User: The target is a DUF2255 family protein from Lactobacillaceae: MWTQEELDAIDQEDSLFISIPNAEGKMHKPTYIWGVSSNGSFYARGASGVTSKWYQAALVAKKAHIVIGSVEKDVILEFPTDIKTKINVDKAFRQKYNSYLDLMTSEAVSAATVKMIPIN

The starting minibinder is: MKRYRGLTAAELRRELERAFAAAREALERNPEKFRPGMRRILQSPELTESFIDHFVAGEPFIKQGEAFLEEMHELLAEQ

Predicted complex (target, then binder):
Amino acid sequence: MWTQEELDAIDQEDSLFISIPNAEGKMHKPTYIWGVSSNGSFYARGASGVTSKWYQAALVAKKAHIVIGSVEKDVILEFPTDIKTKINVDKAFRQKYNSYLDLMTSEAVSAATVKMIPIN
Amino acid sequence: MKRYRGLTAAELRRELERAFAAAREALERNPEKFRPGMRRILQSPELTESFIDHFVAGEPFIKQGEAFLEEMHELLAEQ
């Protein structure tokens, strides 16, 4: 689904901006979060975990608009809870970032893992 | 980030707004020197505001915000 060119560009950028539509399709203000690629897929977590406003809005809308570096895309959202995905995404965060890793891989924050699937 | 040490939140916001305005002017003169991701943020009032809000708030991701600002200031110094 993601092209290798998109994944390579994503891997070079640290700042992901996510915007969630409300019920009327109006986009919320972009929220600055982290994102990582893993096994050809792209995932996000926010430091505030499942109680964050963007995450709660994402659970309802199940779609978003994202900007990371030169990549701008509409995405469908999935909310994986399996342990294999958690382990692989934890590893991707530890490989891409060098601060706040205990927070970002914590049980509370990892519960708010979101998989982003590009809309072609 | 030594440049912003000791500032209040209000002072930091003003300094960041000033720096982003200068970077947008530099981008207008020499767009090829700015990587696409930085151009995207500088040219979007919404993304700029989101970045500044996050950085001023001292959120957990502040370290990559510092790296972005360091890169931006290096480009400004080359003007």
């Amino acid at each position: 689904m993601w092209t290798q060119e998109e994944l390579d560009a994503i891997d070079q950028e640290d700042s992901l901006f996510i915007s969630i539509p409300n019920a009327e399709g109006k986009m919320h203000k972009p929220t600055y979060i982290w994102g990582v690629s893993s096994n050809g897929s792209f995932y996000a977590r926010g430091a505030s975990g499942v109680t964050s406003k963007w995450y709660q809005a994402a659970l309802v809308a199940k779609k978003a608009h994202i900007v990371i570096g030169s990549v701008e895309k509409d995405v469908i959202l999935e909310f994986p809870t399996d342990i294999k995905t958690k382990i692989n995404v934890d590893k991707a965060f530890r490989q891409k970032y060098n601060s706040y890793l205990d927070l970002m891989t914590s049980e509370a924050v990892s519960a708010a893992t979101v998989k982003m699937i590009p809309i072609n | 980030m030594k440049r912003y040490r000791g500032l209040t939140a209000a002072e930091l916001r003003r300094e960041l707004e000033r720096a982003f305005a200068a970077a947008r002017e530099a981008l207008e003169r020499n767009p090829e020197k700015f990587r696409p991701g930085m151009r995207r943020i500088l040219q979007s009032p919404e993304l700029t505001e989101s970045f500044i809000d996050h950085f001023v708030a001292g959120e957990p991701f502040i370290k990559q915000g510092e790296a972005f600002l360091e890169e931006m200031h290096e480009l400004l110094a080359e003007q």

Where do they meet?

Reply: The binder's second and third helices cover a nonpolar patch formed by target Phe17, Pro30 and Val67, while its fourth helix lies against target Tyr32 and Trp34. Salt bridges reach target Glu13, Lys29 and Glu72. All structures and outcomes here are computed, so experiments might show something different.

User: What does tyrosine in place of Phe61 do, in the binder's fourth helix?

Reply: The modelled interface holds about level, and the starting design remains the template for further mutations. Phenylalanine packs against target Tyr32, Ile33, Trp34, Ala47 and Met104, whereas tyrosine only grazes Tyr32 and Ser48. The contacts don't explain why that loss is tolerated.

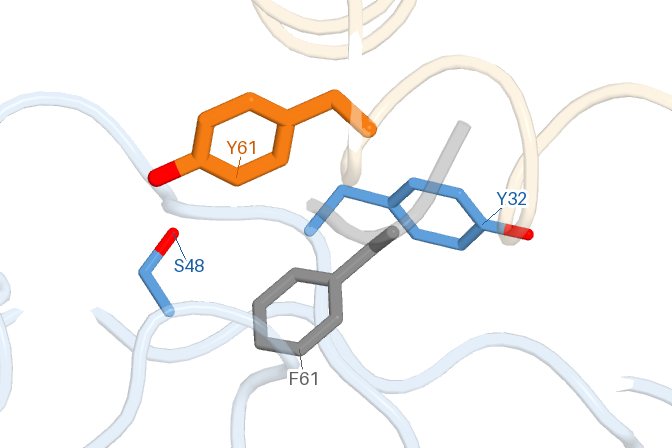
Tyrosine (orange) in place of binder Phe61 (gray), with target Tyr32 and Ser48 (blue) and the old binder overlaid on the new pose. In every panel, a dashed line is a polar contact in that particular model; the text counts only contacts that most of the models share.

User: And arginine in place of Leu47, in the third helix, with tryptophan in place of Phe61?

Reply: The modelled interface deteriorates. Leu47 rests on target Phe17, Pro30 and Val67, but this mutant has no reliable placement. Either charge on that patch or extra bulk at position 61 could be responsible.

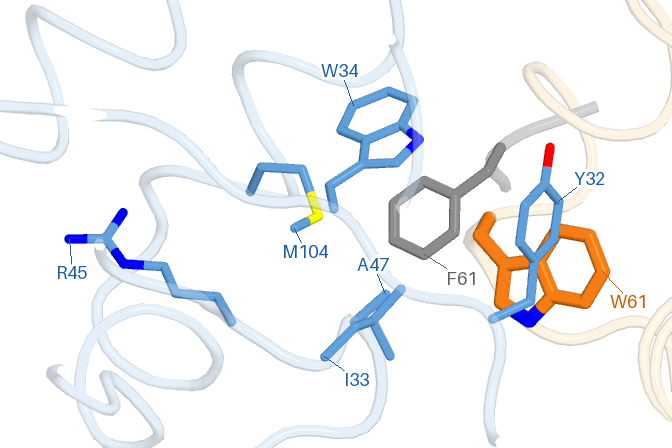
Tryptophan in place of binder Phe61, with target residues including Tyr32, Trp34 and Ala47.

User: What about lysine in place of Leu47, alone?

Reply: This mutant's modelled interface deteriorates too, leaving its position uncertain. Lysine's charged tip probably suits the nonpolar patch less well than leucine does.

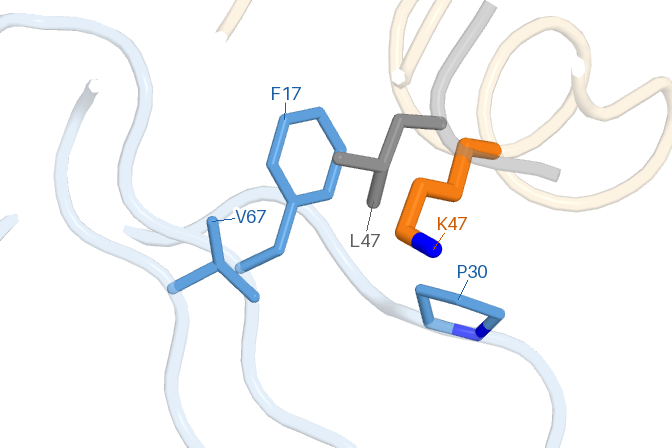
Lysine in place of binder Leu47, with target Phe17, Pro30 and Val67.

User: And isoleucine in place of Leu47?

Reply: Again the modelled interface deteriorates, with no dependable pose. Isoleucine is also nonpolar but branches closer to the backbone, which suggests that the patch selects for shape as well.

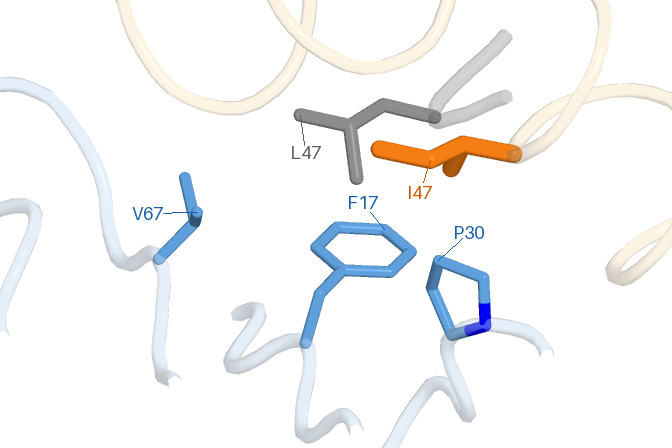
Isoleucine in place of binder Leu47, with target Phe17, Pro30 and Val67.

User: How about tyrosine in place of Arg40, in the second helix, with tryptophan in place of Gln64, in the fourth?

Reply: Together they make the modelled interface deteriorate, and no clear arrangement emerges. Arg40 lies against target Val67, hydrogen-bonds to Ser70's backbone and forms a salt bridge with Glu72, while Gln64 touches target Asp14 and Trp34. Tyrosine cannot keep the bridge, though either mutation could be at fault.

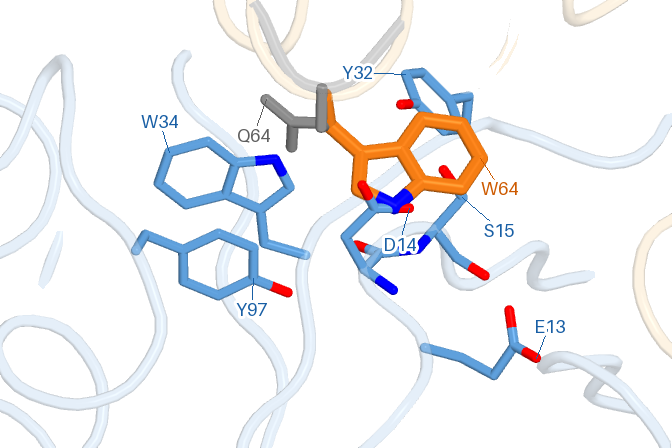
Tryptophan in place of binder Gln64, overlaid on the earlier pose, with target residues including Asp14 and Trp34.

User: What follows from lysine in place of Arg35, in a loop, with glutamate in place of Arg40?

Reply: The modelled interface deteriorates, and the binder cannot be placed with confidence. In the template these arginines pair with target Glu13 and Glu72, respectively. Lysine keeps the charge and glutamate reverses it, but this mutant cannot separate their effects.

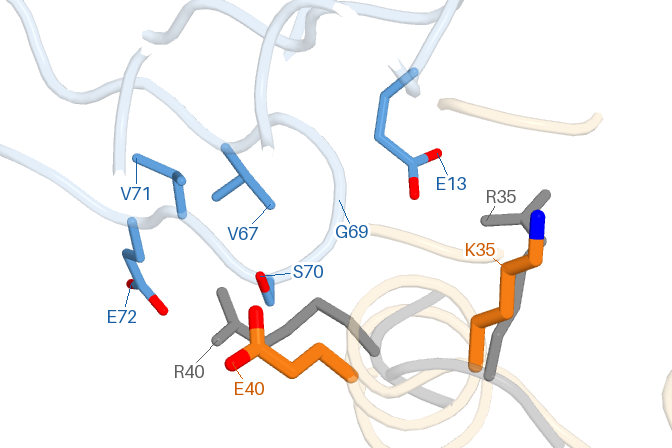
Lysine in place of binder Arg35 and glutamate in place of Arg40, overlaid on the earlier pose, with target Glu13, Val67 and Glu72.

User: And glutamate in place of Arg40 by itself?

Reply: That is enough for the modelled interface to deteriorate, again without a settled pose. An acid facing target Glu72 plausibly turns attraction into repulsion.

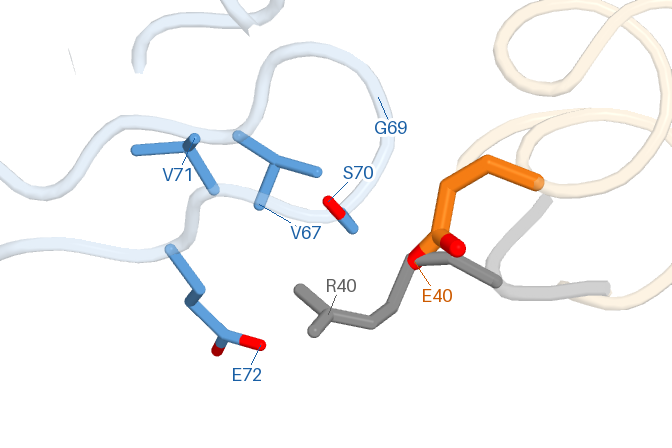
Glutamate in place of binder Arg40, with target Val67, Ser70 and Glu72.

User: What about leucine in place of His54, in the third helix, with isoleucine in place of Glu59, in the following loop?

Reply: The modelled interface deteriorates, and the mutant's placement is unclear. His54 leans on target Tyr32, whereas Glu59 has no lasting partner. Lost ring packing is a possible cause, but neither mutation is isolated.

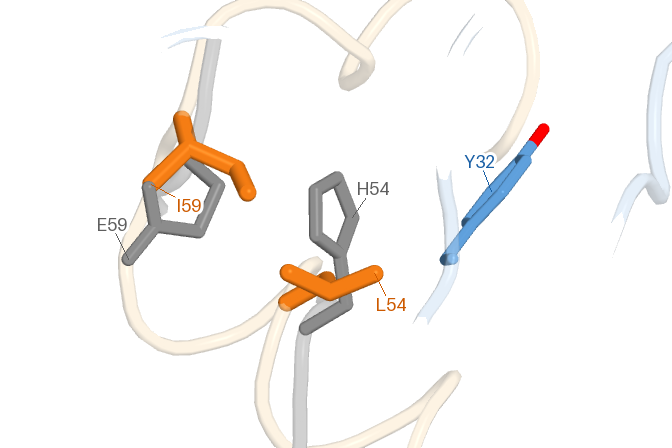
Leucine in place of binder His54 and isoleucine in place of Glu59, with target Tyr32.

User: And methionine in place of Gln64?

Reply: The modelled interface improves, and this mutant becomes the template. Glutamine lies against target Asp14 and Trp34, while methionine reaches Tyr100, whose ring may suit a flexible nonpolar chain. Binder Arg35 also gains a hydrogen bond to the backbone of target Gln12, though binder Pro60 leaves target Ala47.

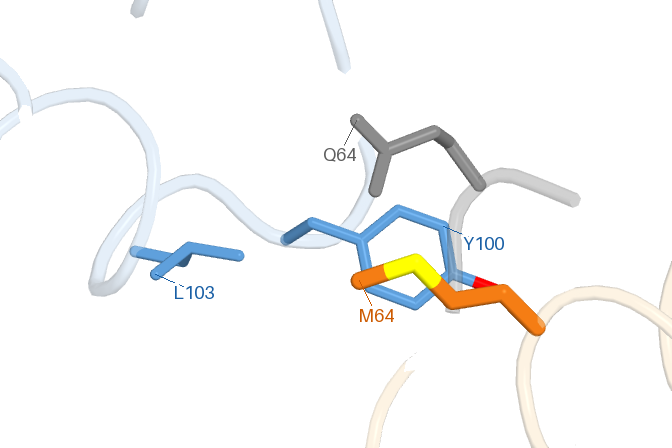
Methionine in place of binder Gln64, with target Tyr100 and Leu103 and the old binder overlaid on the new pose.

User: What does asparagine in place of Gly37 do, in the second helix?

Reply: It makes the modelled interface deteriorate. Asparagine keeps glycine's backbone hydrogen bond to target Glu13, packs against Glu13 and Gly69, and bonds to Gly69's backbone. Binder Pro36, Phe55 and Met64 gain contacts too, so the contacts don't explain the result. Perhaps the backbone needs glycine's freedom here.

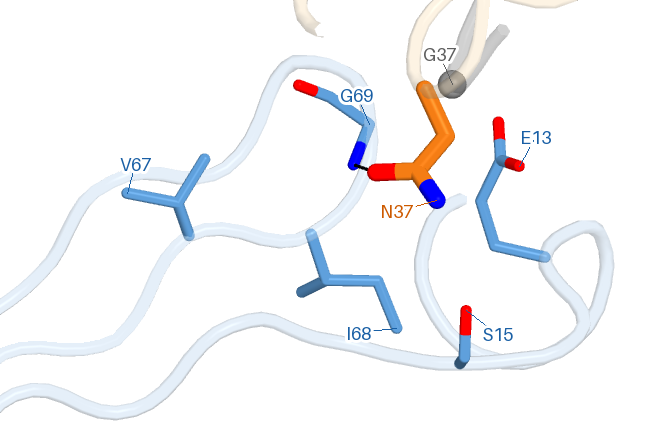
Asparagine in place of binder Gly37, with target residues including Glu13 and Gly69.

User: And serine in place of Arg35?

Reply: The modelled interface is essentially unchanged, so the template stays. Serine loses the bond to target Gln12 and only brushes Glu13, while binder Met64 gains contact with target Trp34. The long, charged side chain appears dispensable.

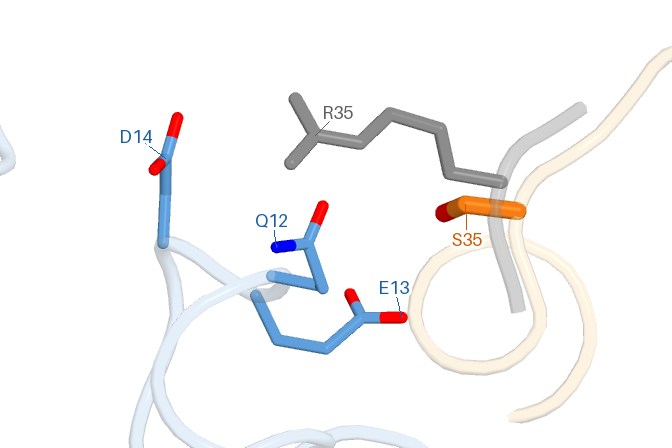
Serine in place of binder Arg35, with target Gln12, Glu13 and Asp14.

User: How about glycine in place of Asp53, in the third helix?

Reply: The modelled interface holds steady, and the template is kept. Both Asp53 and binder Glu49 lose their salt bridges to target Lys29. Those pairs seem to contribute little, perhaps because water competes for the charges.

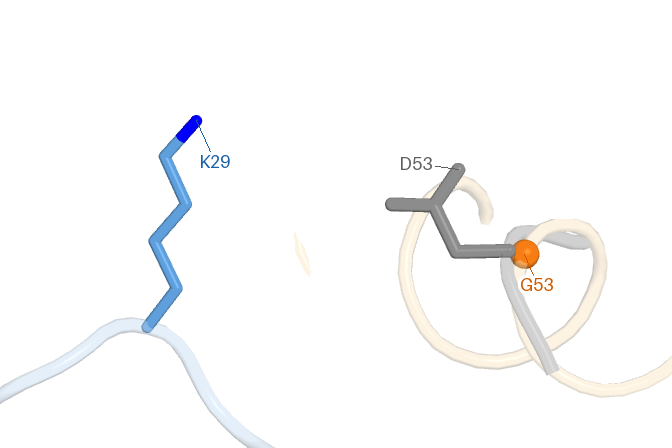
Glycine in place of binder Asp53, with target Lys29.

User: What does tyrosine in place of Phe61 do on the current template?

Reply: Here the modelled interface improves greatly, giving a new template. Phenylalanine rests on target Ala47, while tyrosine just skims Tyr100. Binder Ile62 gains target Leu103, binder Met64 trades Tyr100 for target Ile33 and Trp34, and binder Arg35 loses its bond to Gln12. Since the same mutation is neutral alongside Gln64, the benefit may come from repacking around Met64.

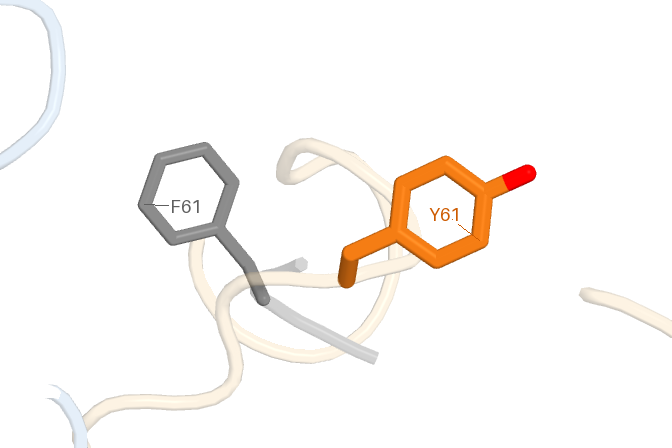
Tyrosine in place of binder Phe61, with the old binder overlaid on the new pose and no target residue close enough to draw.

User: And arginine in place of Phe55, in the third helix?

Reply: The modelled interface deteriorates sharply. Phenylalanine has no steady partner, whereas arginine packs against and hydrogen-bonds to target Tyr32. However, binder Ile62 loses target Leu103, and binder Met64 exchanges target Ile33 for Tyr100. Disturbed fourth-helix packing may outweigh the new bond in this setting.

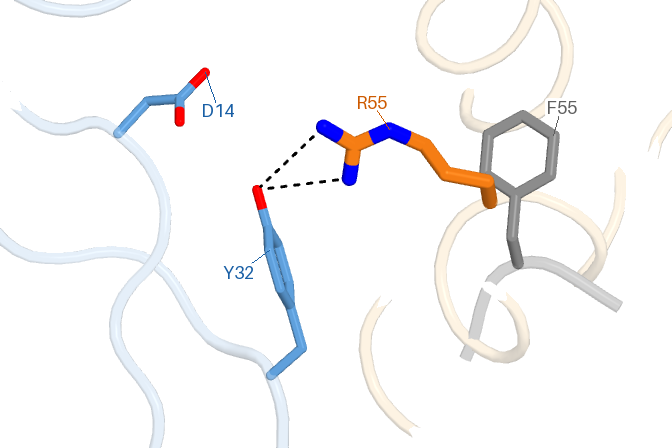
Arginine in place of binder Phe55, with target Asp14 and Tyr32.

User: What about asparagine in place of Gly37 on this template?

Reply: The modelled interface deteriorates severely. Glycine's backbone bonds to target Glu13, but the mutant finds no convincing pose, consistent with a need for glycine's small size or flexibility.

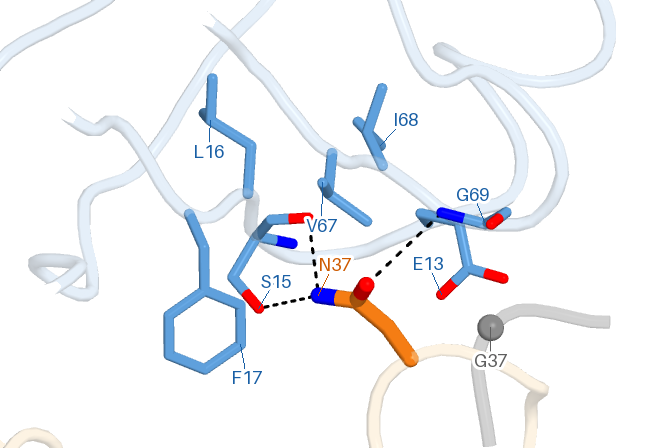
Asparagine in place of binder Gly37, with target residues including Glu13, Phe17 and Gly69.

User: And histidine in place of Gly37, with aspartate in place of Ser50, in the third helix?

Reply: With this pair the modelled interface deteriorates greatly, and the pose is unresolved. Ser50 fits against target Phe17 and Pro30 and hydrogen-bonds to Pro30's backbone. Charge there, bulk at position 37, or both could be the cause.

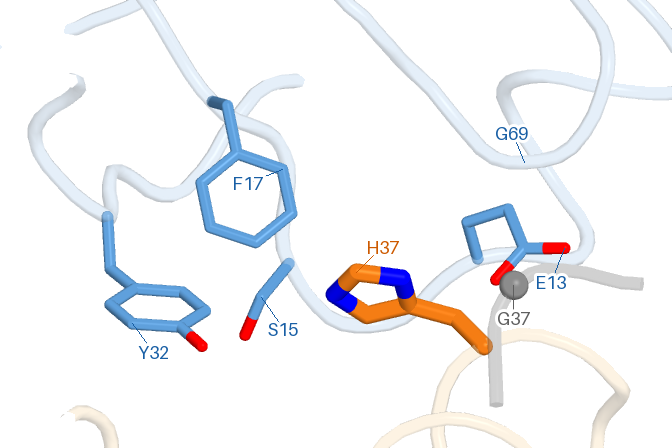
Histidine in place of binder Gly37, with target residues including Glu13, Phe17 and Gly69.

User: How about arginine in place of Phe55 with leucine in place of Tyr61?

Reply: The modelled interface improves, and both mutations enter the template. Arginine again packs against and bonds to target Tyr32, while leucine settles on Trp34 and Ala47, where tyrosine hardly meets the target. Binder His54 gains target Trp34, and binder Pro60 takes over from Ile62 on target Leu103. Binder Arg35 swaps its Glu13 bridge for target Gln12's backbone, and binder Ser50 loses its packing on Pro30.

Arginine alone is strongly unfavorable, so leucine reverses the outcome, perhaps by fitting more compactly. Without a leucine-only mutant, it is unclear whether arginine helps.

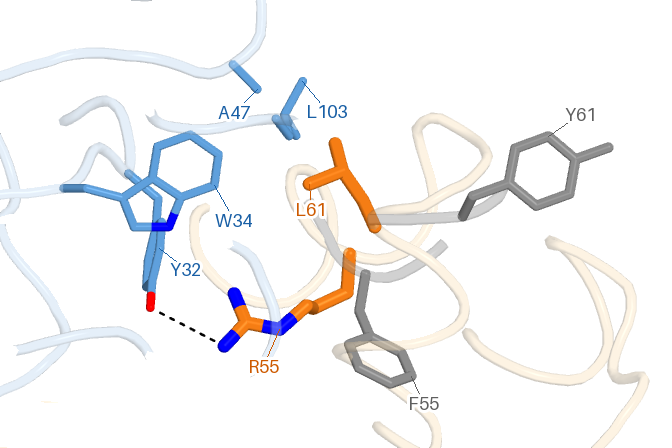
Leucine in place of binder Tyr61 and arginine in place of Phe55, with target Tyr32, Trp34, Ala47 and Leu103 and the old binder overlaid on the new pose.

User: And aspartate in place of Glu46, in the third helix?

Reply: The modelled interface deteriorates steeply, with no trustworthy placement. Glu46 lies against target Pro30. Aspartate keeps the charge but is shorter and less suited to helices, so reach or helix stability probably matters.

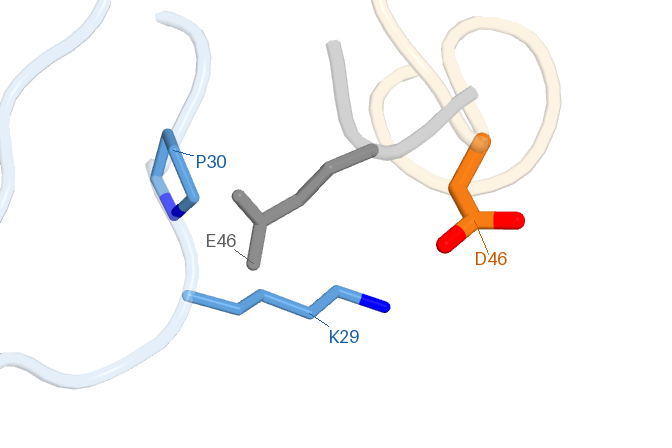
Aspartate in place of binder Glu46, overlaid on the earlier pose, with target Lys29 and Pro30.

User: Which design comes out best?

Reply: The one with arginine in place of Phe55, leucine in place of Phe61 and methionine in place of Gln64. Its modelled interface improves greatly on the start and is predicted with confidence: MKRYRGLTAAELRRELERAFAAAREALERNPEKFRPGMRRILQSPELTESFIDHRVAGEPLIKMGEAFLEEMHELLAEQ

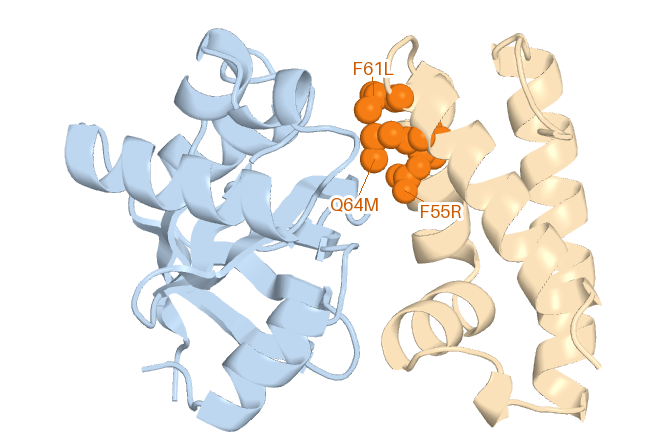
The final complex, with the target pale blue, the binder pale orange and side chains that differ from the start as orange spheres.

User: What does this target want from a binder?

Reply: Around target Phe17 and Pro30, the predictions favor leucine at binder position 47 and glutamate's length at 46, with Ile41 and Ser50 packing alongside. They also favor glycine at 37, beside target Glu13, and arginine at 40, reaching across target Val67 to Glu72.

Around target Trp34, Ala47 and Tyr100, they favor nonpolar, aliphatic side chains, leucine at binder position 61 and methionine at 64, while binder Phe51, His54 and Arg55 meet target Tyr32. These choices depend on one another: Arg55 fares well with Leu61 and poorly with Tyr61.

The salt bridges to target Lys29 and the side chain of binder Arg35 appear to matter less. The predictions argue against positive charge or branching near the backbone at binder position 47, an acid at 40, a shorter acid at 46 and a larger residue at 37, even one that adds contacts.